# A minibinder against ribonuclease H

The target is ribonuclease H from *Nitrosomonas eutropha*.

Target sequence: MQLKSDMKRVEIFTDGACKGNPGPGGWGVCLHFNGETREFFGGEPVTTNNRMELLAAIRALQELESLEDNGQQHLQVQLHTDSQYVQKGISEWIHGWKKRGWRTADKKPVKNEALWRELDDLSQRHQVEWFWVRGHNGHAGNERADRLANQGVESVLSKKAD

Starting binder sequence: DDDDEEVSAIYAEYRDEMLAFAREHKDTIDPTDVLEDQGAELFDDNVGEVSDNDLNDIYAALAADVKAVYSQ

Structure prediction before any mutation:
């Protein structure tokens, strides 16, 4: 019996970081596909940790479009995050939000609604399996994503310096 | 110690507001809707301030509190 290897499997690790809440923040993605690794990061000068965690996942899933080669490949996506906010949102809260038209029980807009809607849409399009990684447990992919998120923070701080 | 006091203060803050809202609206609003709002805000406001295990414990305690109000 031959194992079907990682030819169509994408393994993604994401992380967000923020100095202060709100404050300068960054996000990082480490994506493994077909024996290759893609790494990228970004940042925002005034943001929150949870916004960066959401954006990391969104950016990771957006990259899948370039891997699908105009939709010619079917991808099995394993997305790892250490954010319980993202995990609980995707696994628990989003179902109620969608049924209520993205309003809280108090009829206020859901916080980070635009990001949640984008993440939900991407995760449905790409057949995503979510993995919650406990932070600071030594996972190489998670540690790499954490370093990239911190690079995102530093990139924002460097742009503000004259 | 100081961490236990911080966890207790966070829990009490969210519990009091949530239960007041739940008691006022339990005939018209589902308990899961109440919990989801407070859970999302709990994590949004407190990630990085206390441990993930503490946040999960608070969330579980809030869930139990809401269930108790709706069972009365």
């Amino acid at each position: 019996m031959q194992l079907k290897s990682d030819m169509k499997r994408v393994e993604i690790f994401t992380d967000g970081a923020c100095k202060g809440n709100p404050g300068p923040g960054g996000w990082g993605v480490c994506l493994h596909f077909n024996g290759e690794t893609r790494e990228f990061f970004g940042g925002e000068p005034v943001t929150t940790n949870n916004r960066m965690e959401l954006l990391a996942a969104i950016r990771a899933l957006q990259e899948l479009e370039s891997l699908e080669d105009n939709g010619q490949q079917h991808l099995q996506v394993q997305l790892h995050t250490d954010s319980q906010y993202v995990q609980k949102g995707i696994s628990e809260w989003i179902h109620g939000w969608k049924k209520r038209g993205w309003r809280t029980a108090d009829k206020k807009p859901v916080k980070n609604e635009a990001l949640w809607r984008e993440l939900d849409d991407l995760s449905q399009r790409h057949q995503v399996e979510w993995f919650w990684v406990r932070g600071h447990n030594g996972h190489a992919g998670n540690e790499r994503a954490d370093r990239l998120a911190n690079q995102g923070v530093e990139s924002v701080l460097s742009k503000k310096a004259d | 110690d100081d961490d236990d006091e911080e966890v207790s203060a966070i829990y009490a803050e969210y519990r009091d507001e949530m239960l007041a809202f739940a008691r006022e609206h339990k005939d018209t609003i589902d308990p899961t809707d109440v919990l989801e709002d407070q859970g999302a805000e709990l994590f949004d406001d407190n990630v990085g301030e206390v441990s993930d295990n503490d946040l999960n414990d608070i969330y579980a305690a809030l869930a139990a509190d809401v269930k108790a109000v709706y069972s009365q």

All structures and binding changes here are computed predictions, not measurements.

## Helix 2 and the neighbouring helices

Round 1 edits the binder's Val34 to Tyr, Asp37 to Leu and Gly39 to Ile, all in helix 2, and predicted affinity moves sharply downward. Originally, Asp37 rests against target Thr104 and Ala105 and hydrogen-bonds to the Ala105 backbone. Gly39 grazes target Trp93, and Val34 has no lasting contact.

The variant cannot be placed reliably on the target. Leucine's side chain cannot make the hydrogen bond, and isoleucine may crowd Trp93, but neither cause is isolated. The starting design remains the running best.

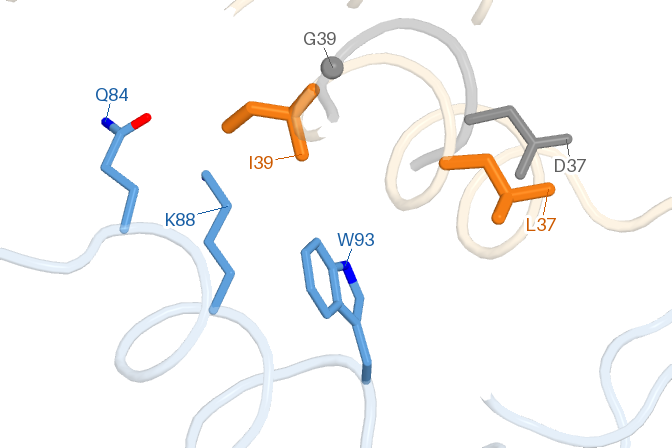
Asp37 to Leu and Gly39 to Ile, with the old binder laid onto the new pose, old side chains in gray, new ones in orange, and target Gln84, Lys88 and Trp93 in blue. Each close-up shows one of several predicted models, with close polar atoms joined by dashes; the text goes by what most predictions agree on, which may be fewer bonds.

Round 2 combines Phe21 to Arg, Asp33 to Phe and Glu36 to Phe, and likely ties with the running best on predicted binding. In helix 1, position 21 trades packing against target Ala105 and Asp106 for a salt bridge to Asp106. In helix 2, both acids give up salt bridges to target Arg100. Phe33 instead lies against target Gly96, Lys99 and Arg100, and Phe36 against Glu92, Trp93 and Gly96. Gains and losses may cancel, and none of the edits is kept.

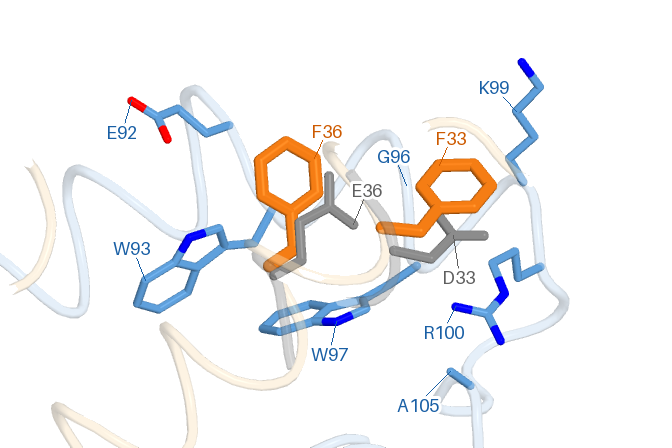
Glu36 to Phe and Asp33 to Phe, beside target Glu92, Trp93, Gly96, Lys99 and Arg100.

In round 3's Asn56 to Ala variant, modelled recognition of the target is about equal to that of the running best. This helix 3 position loses hydrogen bonds to target Gln84 and Lys88 and simply rests against Gln84. Those bonds appear to add little, perhaps because water serves as well. Asn56 stays.

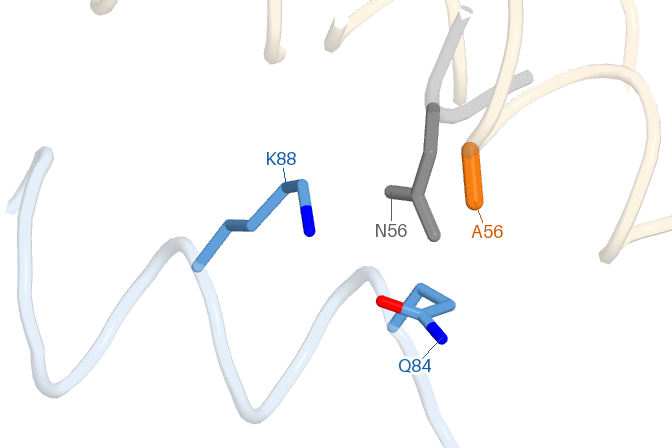
Asn56 to Ala, with target Gln84 and Lys88.

Round 4 edits Glu36 to Tyr, and the prediction, in a word, is better. The glutamate touches target Trp93 and pairs with Arg100, whereas the tyrosine lies against Glu92 and Trp93. A broad aromatic ring beside the tryptophan seems worth more than the salt bridge. Phe36 reaches the same residues in round 2, where its companion edits may mask a benefit. Tyr36 is carried forward.

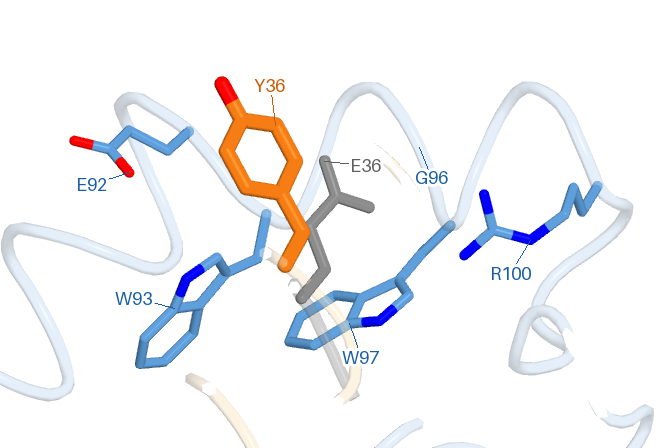
Glu36 to Tyr, among target Glu92, Trp93, Gly96, Trp97 and Arg100.

## Acidic and aromatic positions along the helices

Under round 5's Asp3 to Leu and Asp52 to Glu, computed affinity probably moves downward. Position 3, in helix 1, has no stable contact in either form. In helix 3, Asp52 sits against target Gln84, while the longer Glu52 only skims Asn49, Asn50 and the stretch from Asp82 to Tyr85. Binder Val47 also loses its packing against target Asn49 and Asn50, suggesting a looser local fit. Both edits are dropped.

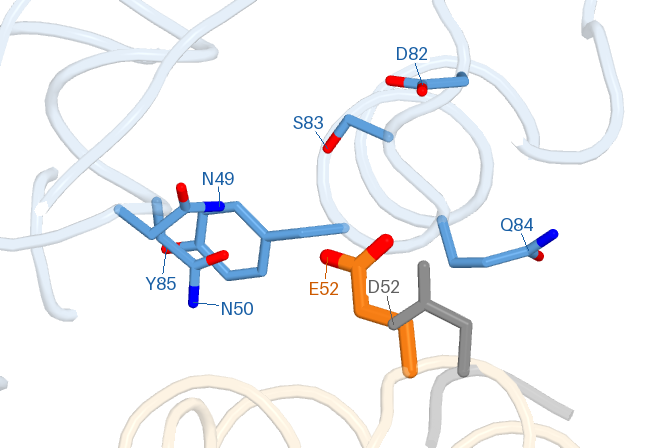
Asp52 to Glu, near target Asn49, Asn50 and Asp82 through Tyr85.

Round 6 makes Asp37 to His, Asp44 to His and Asp52 to Asn, and is predicted to lose heavily on binding. In the running best, Asp37 forms a salt bridge with target Arg100 and bonds to the Ala105 backbone. Asp44 pairs with target Lys111 and bonds to Tyr85, and Asp52 touches target Gln84.

The variant has no trustworthy bound arrangement. Removing acids that face basic residues is a plausible cause, though the blame cannot be divided among the edits. The aspartates stay.

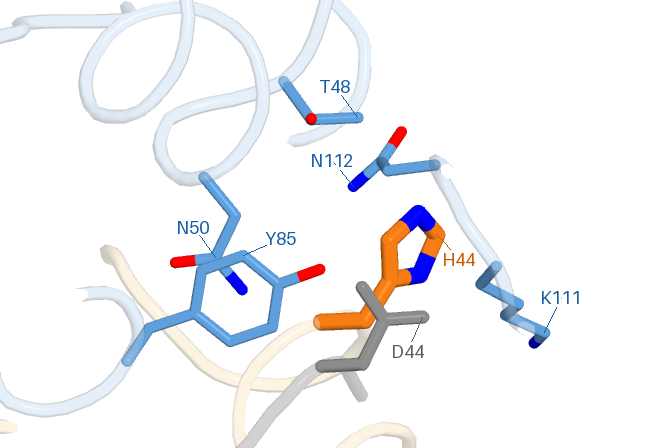
Asp44 to His, with target Thr48, Asn50, Tyr85, Lys111 and Asn112.

In round 7's Tyr36 to Val variant, predicted recognition is poorer than in the running best. Valine still touches target Trp93 and adds Trp97, but no longer reaches Glu92. Binder Asp44 also loses its bond to target Tyr85. Hydrophobicity alone seems insufficient here: valine lacks the ring's reach, and its branched side chain is less suited to a helix. Tyr36 is retained.

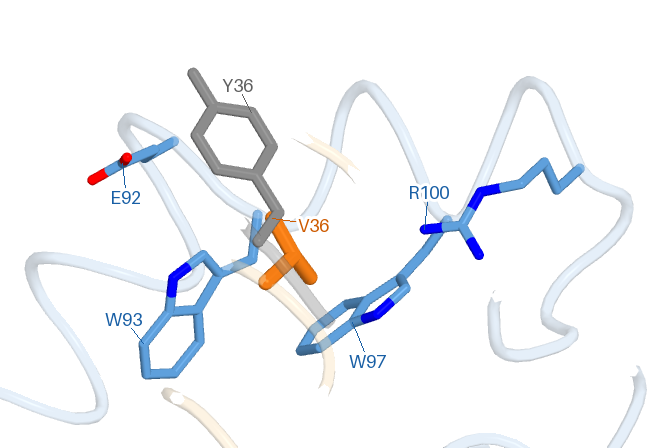
Tyr36 to Val, beside target Glu92, Trp93, Trp97 and Arg100.

## The loop at position 47, helix 3 and the periphery

Round 8 pairs Val47 to Asp with Asn53 to Asp, and the computed verdict is better. Val47, in the loop after helix 2, leans on target Asn49 and Asn50. Aspartate keeps that packing and adds hydrogen bonds to the backbone and side chain of Asn50. Position 53 goes from brushing target Arg134 to having no persistent contact.

A carboxylate suits this patch of amide donors, which makes Asp47 the likelier contributor, although it is not tested alone. Both edits are carried forward.

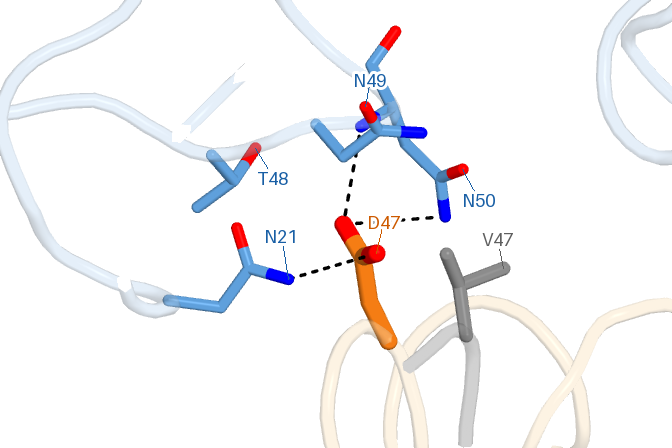
Val47 to Asp, with target Asn21, Thr48, Asn49 and Asn50.

Under round 9's Leu19 to Val, Asp30 to Ser and Asp52 to Glu, predicted affinity moves upward. Positions 19, in helix 1, and 30, in a loop, hold no contact before or after. Where Asp52 only rests on target Gln84, Glu52 lies against Ser83 and Gln84 and bonds to the backbone of Gln84 and Tyr85.

The same edit finds no such bonds in round 5. The Asp47 and Asp53 acquired since may help seat the longer side chain, though indirect effects of the companion edits remain possible. All three join the running best.

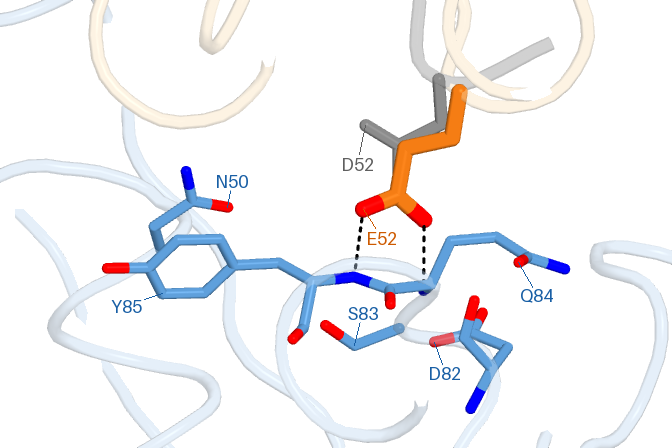
Asp52 to Glu, alongside target Asn50 and Asp82 through Tyr85.

Round 10 tries Asp3 to Leu alone, which likely ties on modelled binding. Neither side chain engages the target. This hints that Glu52 accounts for the probable loss in round 5, although the surrounding sequence now differs. The edit is not kept.

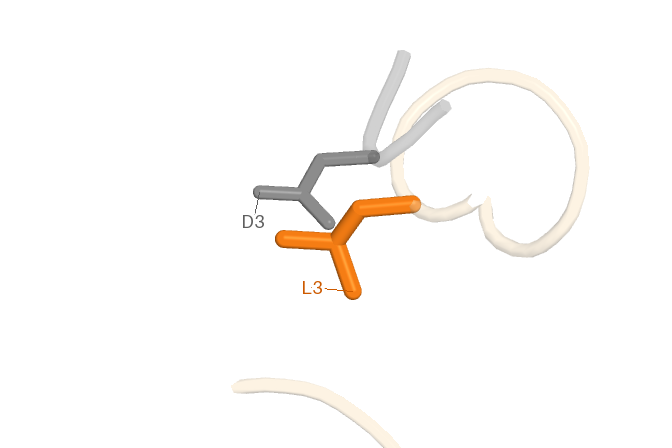
Asp3 to Leu, with no target residue near enough to draw.

In round 11's variant, with Met18 to Leu, Asn56 to Ser and Tyr59 to Glu, expected recognition is slightly improved over the running best. Tyr59, in helix 3, lies against target Lys88 and hydrogen-bonds to Glu92 and Trp93. Glu59 replaces these contacts with a salt bridge to Lys88. Ser56 gives up the asparagine's bond to that lysine and only grazes it and Gln84, while position 18, in helix 1, remains out of contact.

Binder Asp53 also gains a bond to target Gln84. The new polar pairings may narrowly outweigh the losses, and all three edits are kept.

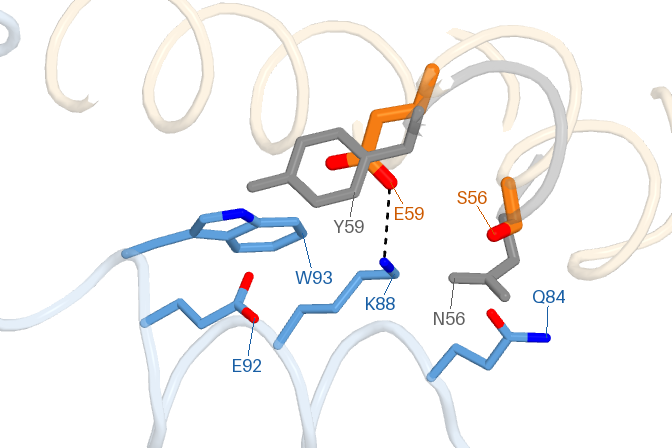
Tyr59 to Glu and Asn56 to Ser, with target Gln84, Lys88, Glu92 and Trp93.

Round 12 edits Asp33 to Glu, Ser56 to His and Glu59 to Asp, and the predicted effect is roughly neutral. Either acid at 33 pairs with target Lys99 and Arg100, and either acid at 59 with target Lys88, so charge may matter more than length. His56 restores a hydrogen bond to Lys88 without evident benefit, consistent with round 3. The running best is unchanged.

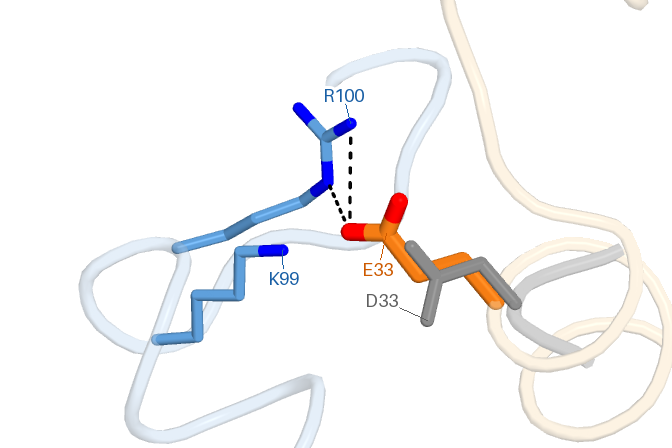
Asp33 to Glu, facing target Lys99 and Arg100.

## Helix 2 and its flanking loops

Under round 13's Ala40 to Phe and Asp47 to Leu, modelled affinity falls steeply. Ala40 nestles against target Trp93 and Trp97, and phenylalanine additionally reaches Tyr85, Val110, Lys111 and Trp116. Leu47 keeps a backbone bond to target Asn21 and touches Asn21, Thr48 and Asn50, but loses the aspartate's bonds to Asn49 and Asn50.

Binder Phe43 and Glu52 also lose contacts with target Tyr85. The bulky ring may displace its neighbours, the leucine may leave polar groups unsatisfied, or both. Neither edit is kept.

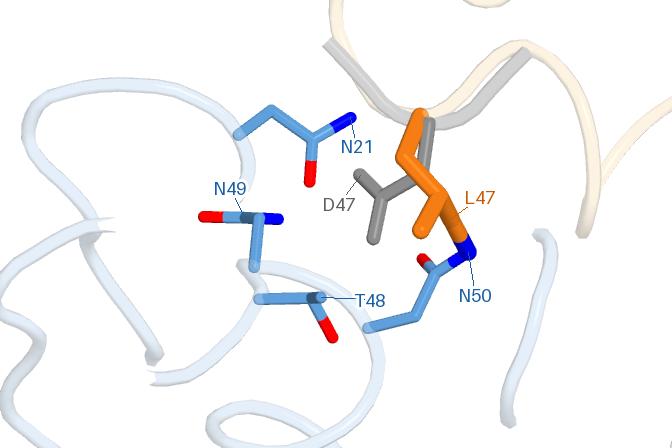
Asp47 to Leu, among target Asn21, Thr48, Asn49 and Asn50.

Round 14 edits Ile29 to Val and is predicted to tie with the running best. Isoleucine in this loop rests on target Ala105, which the shorter valine scarcely reaches. That contact appears to contribute little, and Ile29 stays.

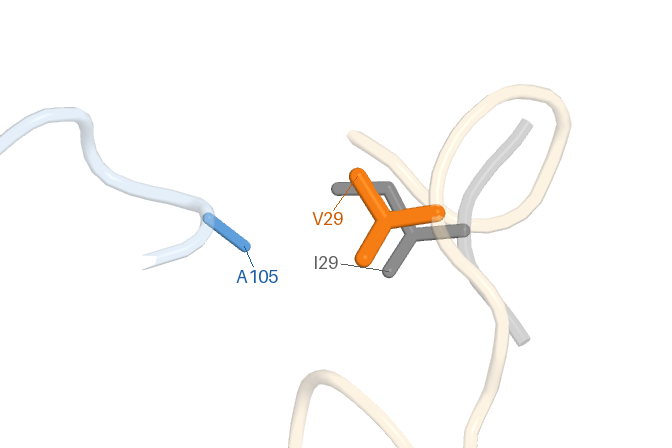
Ile29 to Val, next to target Ala105.

## The whole interface

The overall best is the round 11 design, predicted to bind far better than the start. It carries Leu18, Val19, Ser30, Tyr36, Asp47, Glu52, Asp53, Ser56 and Glu59.

Final sequence: DDDDEEVSAIYAEYRDELVAFAREHKDTISPTDVLYDQGAELFDDNDGEVSEDDLSDIEAALAADVKAVYSQ

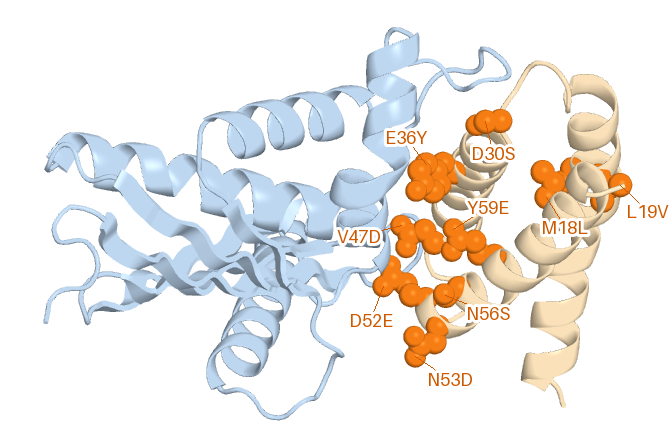
The final complex, with the target in pale blue, the binder in pale orange and side chains that differ from the start as orange spheres.

The predictions favor a compact hydrophobic centre surrounded by acids. Binder Tyr36, Ala40 and the unedited Phe43 gather around target Trp93, and tyrosine at 36 is the only gain traced to a single edit.

Around this centre, the favored design uses Asp47 to bond to target Asn49 and Asn50, and Glu52 to reach the backbone of Gln84 and Tyr85, a fit that seems to depend on the rest of the binder. Other acids meet the target's basic residues: Asp33 with Lys99 and Arg100, Asp37 with Arg100, Asp44 against Lys111, Asp53 with Arg134 and Glu59 with Lys88. Binder positions 3, 29 and 56 tolerate the edits tried.

The predictions disfavor shrinking position 36 to valine. On the evidence of combined edits only, they also argue against removing the acids at 37 and 44, placing leucine at 47, or adding bulk at 39 and 40.